Designing a nanobody against ribosomal protein bS20

The target is the bacterial small ribosomal subunit protein bS20.

Target sequence: MANHKSSLKRAKQDIVRNTRNKSRKTALKTITKKVDALVADGAAEDAKTTLLAAQKLFDQTAAKGTIHKKTASRKISRLTRRVNAAAK

Starting nanobody, numbered sequentially: EVQLVESGGGVVQPGGSLRLSCVASRILPSDRFIAWYRQTPGNQRDWLATILGFDNRVYADSVKGRFTVSRDNAKNTVYLQMNSLRPEDTALYYCRDLFSPYWGQGTLVTVSS

All structures and binding outcomes here are computed, and none has been tested by experiment.

What does Y59F do in the nanobody's CDR2?

Prediction: Binding is unchanged. Either ring only grazes target K56, so the tyrosine hydroxyl appears to add little. The starting design remains the parent.

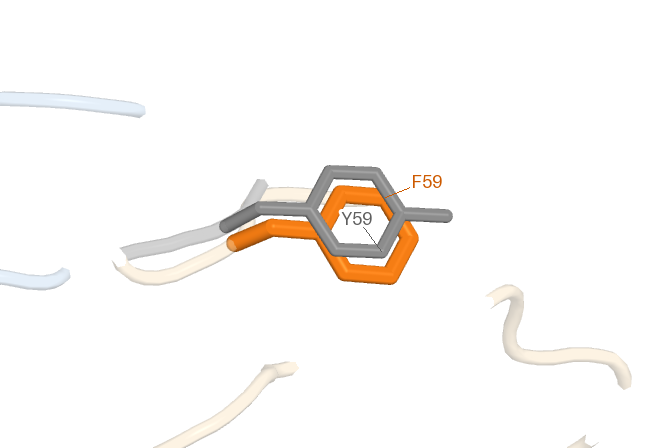
Y59F, with no target residue near enough to draw; close-ups show old side chains gray, new ones orange and target residues blue. Dashes in these pictures mark polar contacts in a single prediction; the text follows the consensus of the predictions, so the two can differ.

How does N56Y, also in CDR2, fare?

Prediction: Affinity holds level. Asparagine brushes target R24, L57, Q60 and K64, whereas tyrosine rests against S23 and R24. Binder D55, however, loses its salt bridge to R24 and its backbone hydrogen bond to target K64. Gain and loss may cancel, and the parent stays.

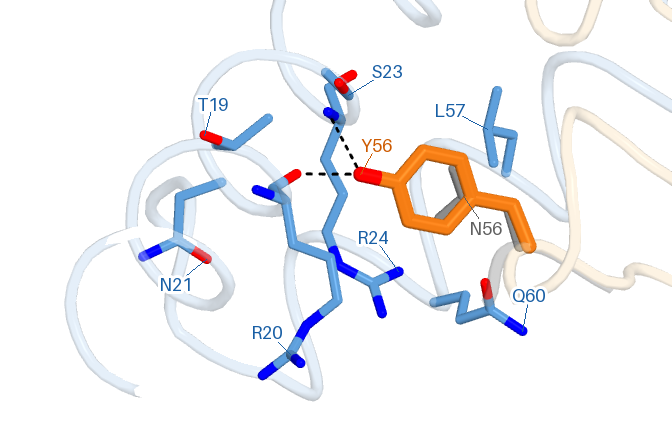
N56Y beside target residues including S23, R24, L57 and Q60.

What about F33W/D55Q/V58M/F99W, spanning all three CDRs?

Prediction: Affinity falls sharply, and the mutant cannot be placed reliably on the target. In the parent, F33 lies against target A27, T30, I31 and L57, V58 against K56, L57 and Q60, and F99 against T30 and K34. Enlarging all three while removing D55's charge may spoil the fit, but no single mutation can be blamed.

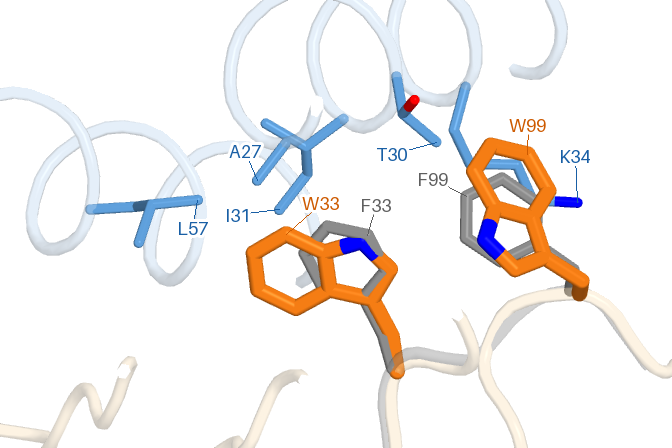
F33W and F99W laid onto the parent's pose, with target A27, T30, I31, K34 and L57.

And V58S alone?

Prediction: Binding is greatly reduced, with no dependable pose. Valine sits against target L57 and the side chains of K56 and Q60. Small, polar serine probably cannot cover that greasy surface.

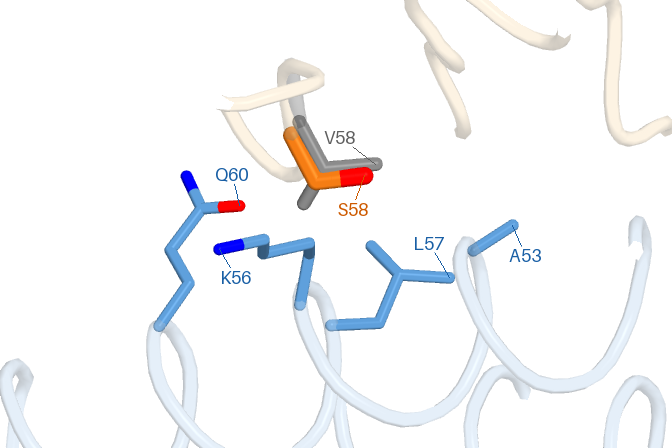
V58S with target A53, K56, L57 and Q60.

What happens next door, with R57I?

Prediction: Affinity rises, and this mutant becomes the parent. Both residues hydrogen-bond to target Q60 through the backbone, while binder L98 gains contact with target T50. Shedding a positive charge near a lysine- and arginine-rich target may help, though the local contacts do not explain the gain.

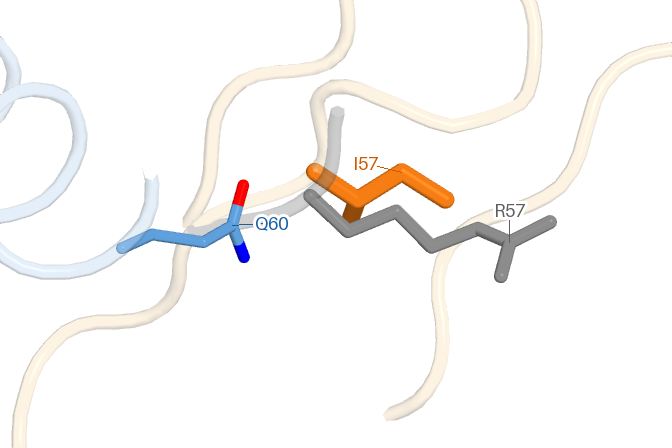
R57I beside target Q60.

How does the new parent respond to F33E/L52Y/N56Y/V58I?

Prediction: Binding is much reduced, and no reliable pose emerges. Glutamate brings charge to F33's largely nonpolar site, tyrosine adds bulk where binder L52 meets target A27, and isoleucine enlarges V58. N56Y was tolerated earlier, which casts suspicion on the other three without separating them.

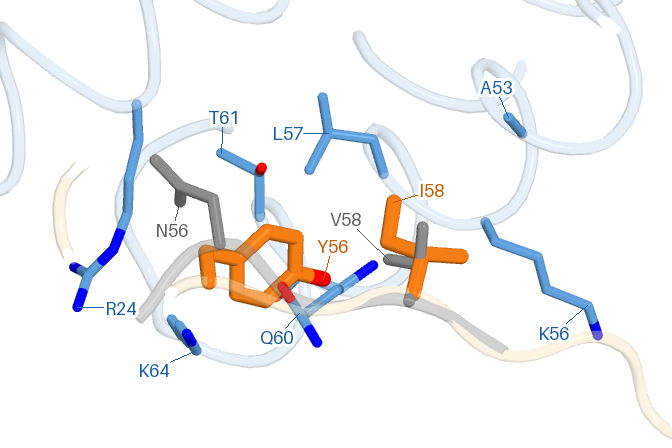
N56Y and V58I laid onto the parent's pose, near target R24, K56, L57 and Q60.

What does Y59L do?

Prediction: Affinity falls. Leucine skims target K56 just as tyrosine does, but binder L98 loses target I31 and T50. The effect seems indirect, and the contacts at position 59 do not account for it.

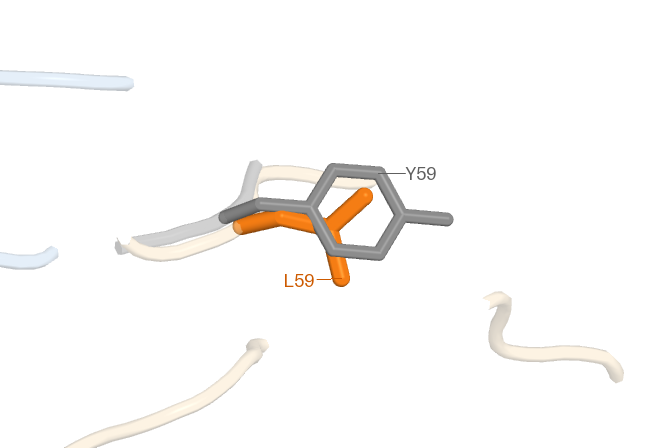
Y59L, with no target residue near enough to draw.

What follows from D55G in CDR2?

Prediction: Binding is reduced. Glycine keeps neither the salt bridge to target R24 nor the backbone bond to target K64. Binder L52 shifts from target A27 to L57, F33 loses L57, and V58 loses Q60. These scattered changes suggest that glycine loosens the loop.

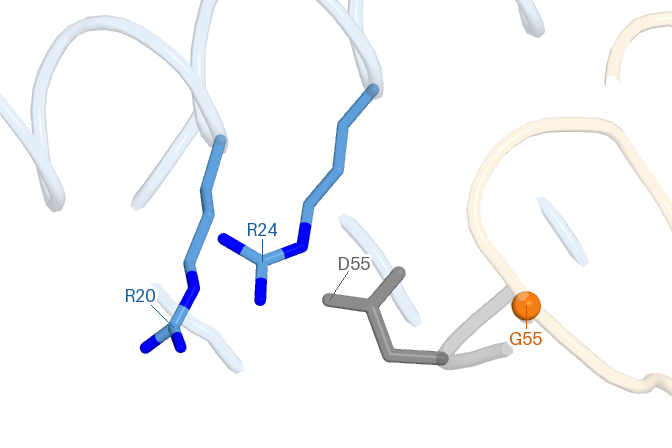
D55G with target R20 and R24.

What about T50M, at the start of the binder's CDR2?

Prediction: Binding is improved, and T50M joins R57I in the parent. Threonine hardly reaches target A53, while methionine nestles against I31, A53 and L57. Although binder F33 loses L57, the long, flexible side chain seems well suited to this hydrophobic patch between two target helices.

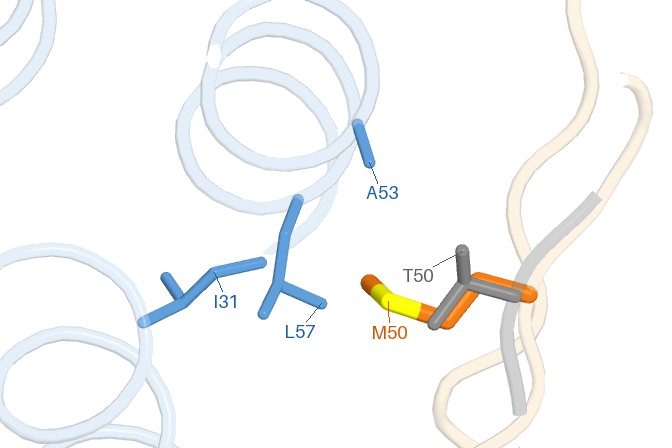
T50M with target I31, A53 and L57.

How does M50P/L52P/D55Q/F99T fare?

Prediction: Affinity drops steeply, leaving no trustworthy pose. The mutations replace methionine on the hydrophobic patch, leucine on target A27, aspartate at R24, and phenylalanine on T30 and K34. Two prolines could also distort CDR2, though their share of the loss is unknown.

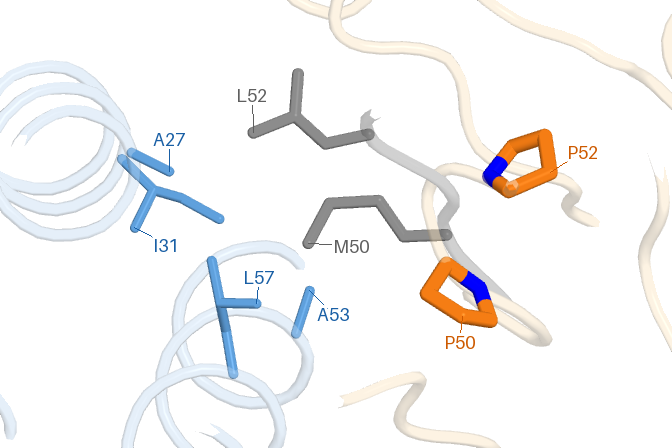
M50P and L52P laid onto the parent's pose, with target A27, I31, A53 and L57.

What if the only mutation is M50Y?

Prediction: Affinity falls. Tyrosine keeps target I31 and A53 but misses L57. Binder F33 regains L57 and N56 engages S23 and R24, yet binder Q44, W47 and V58 lose target E45, L52 and Q60, respectively. The rigid ring probably shifts the whole nanobody, so methionine stays.

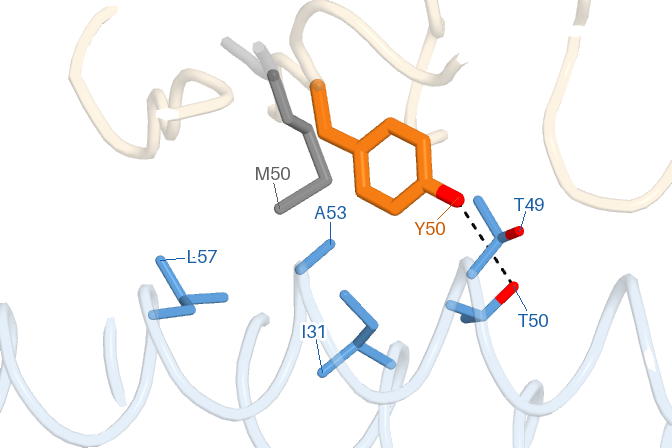
M50Y with target I31, T49, T50, A53 and L57.

What does D55S do?

Prediction: Binding is essentially unchanged, and the parent keeps aspartate. Serine gives up the R24 salt bridge and only brushes target K64. The bridge therefore looks dispensable, and glycine's earlier cost more likely came from flexibility than from lost charge.

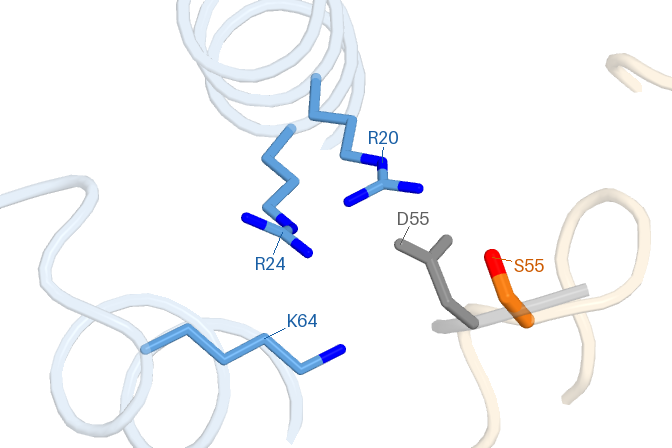
D55S with target R20, R24 and K64.

What comes of N56E/Y59D/R96T/F99R, across CDR2 and CDR3?

Prediction: Affinity rises, and all four mutations pass into the parent. Where asparagine made only glancing contacts, E56 lies along target R24 and forms a salt bridge with it. D59 still just grazes target K56. T96 gives up arginine's salt bridge to target D46, but framework R45 takes over that pairing, and framework Y37 gains a hydrogen bond to target T50. R99 keeps target T30 but not K34.

Meanwhile binder F33 trades target I31 for T26, V58 loses L57, and D55 loses its bond to target K64. A more acidic CDR2 plausibly suits the basic surface facing it, but the credit belongs to the set.

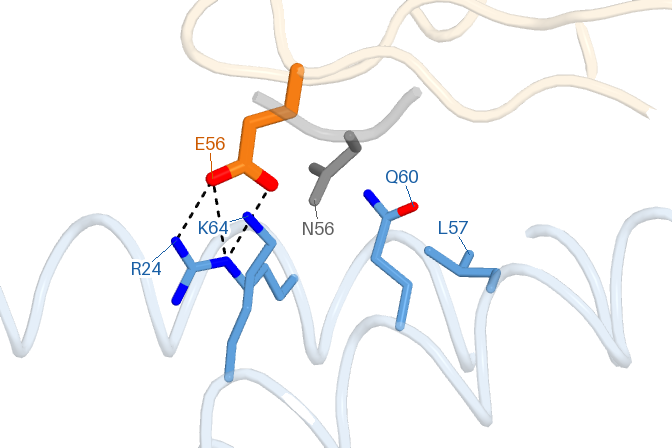
N56E with target R24, L57, Q60 and K64.

How does F33Y/V58Y/T96S/D97G compare with that parent?

Prediction: Binding is greatly reduced. Y58 reaches beyond target K56 to L57 and Q60 and hydrogen-bonds to K64. S96 and the G97 backbone bond to target K34, previously only brushed, and binder W103 engages D46. Against this, Y33 keeps A27 but loses T26 and T30, and binder I57 loses its backbone bond to Q60. The new contacts may come at the price of a poorer overall fit, though the cause is not isolated.

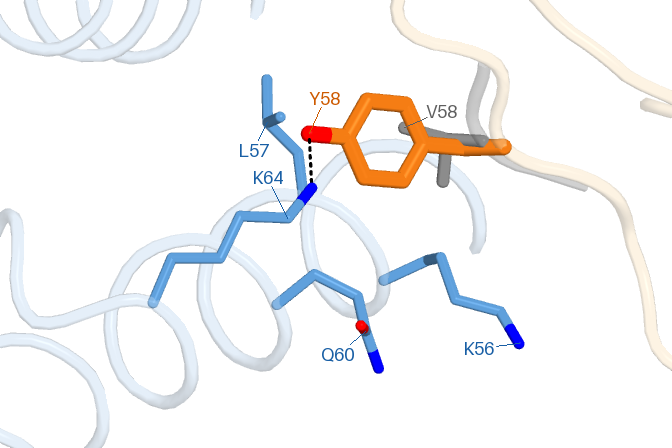
V58Y with target K56, L57, Q60 and K64.

What about F33S/I57G/D97Y/L98A?

Prediction: Affinity falls heavily, and the pose becomes indeterminate. Serine removes the ring from target T26, A27 and T30, alanine shortens the leucine touching I31, and tyrosine adds bulk near K34. Glycine may also loosen the backbone that bonds to Q60.

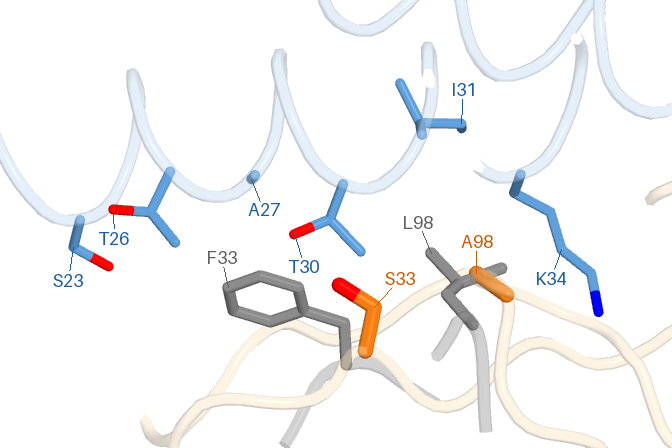
F33S and L98A laid onto the parent's pose, near target T26, A27, T30, I31 and K34.

And F33S by itself, in CDR1?

Prediction: Binding is about the same, and the parent stays. Serine retains only a light touch on target A27, so the ring's contacts seem expendable in this parent. The previous mutant's loss probably involves its other mutations, alone or in combination.

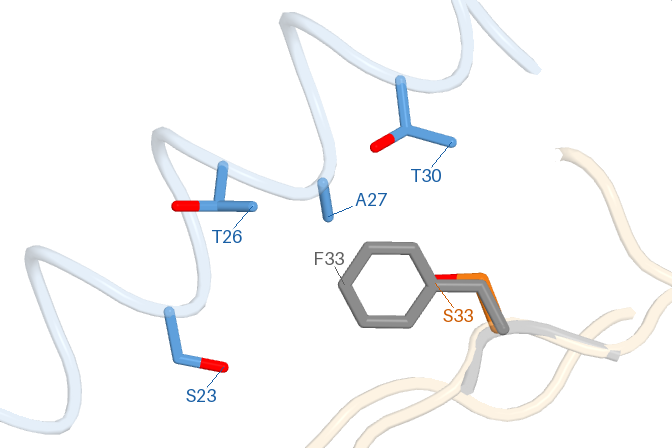
F33S with target S23, T26, A27 and T30.

The best design overall is T50M/N56E/R57I/Y59D/R96T/F99R, with a confidently modelled interface and predicted binding far better than at the start.

Final sequence: EVQLVESGGGVVQPGGSLRLSCVASRILPSDRFIAWYRQTPGNQRDWLAMILGFDEIVDADSVKGRFTVSRDNAKNTVYLQMNSLRPEDTALYYCTDLRSPYWGQGTLVTVSS

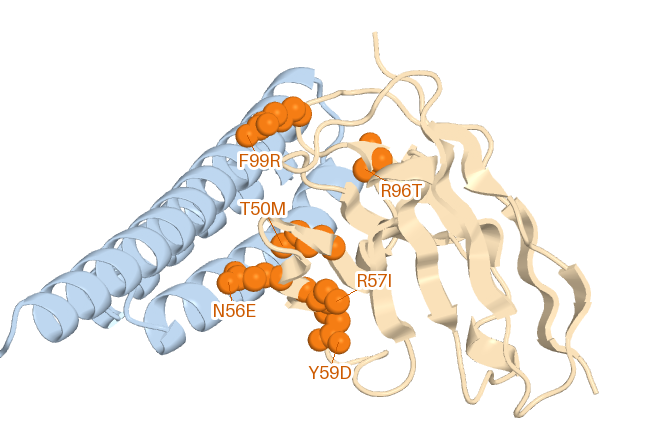
The final complex, with the target pale blue, the binder pale orange and the mutated side chains as orange spheres.

What, then, does this target want? The predictions favor nonpolar cover for its helices, with flexible methionine at binder position 50 against target A53 and L57, and valine at 58 against K56. They favor isoleucine over arginine at 57, whose backbone holds target Q60. Binder W47, L52, F54 and L98 extend the modelled packing, though none was mutated alone.

Around that core, the favored design pairs opposite charges: binder E56 with target R24, D61 with K56, and R45 with D46. Binder Y37 adds a hydrogen bond to target T50. Position 33 can do without its ring, and 55 without its charge.

The predictions argue against serine at 58, tyrosine at 50, glycine at 55 and leucine at 59. They also counsel care with combinations, since every one that altered V58 or put prolines into CDR2 sharply lowered predicted affinity.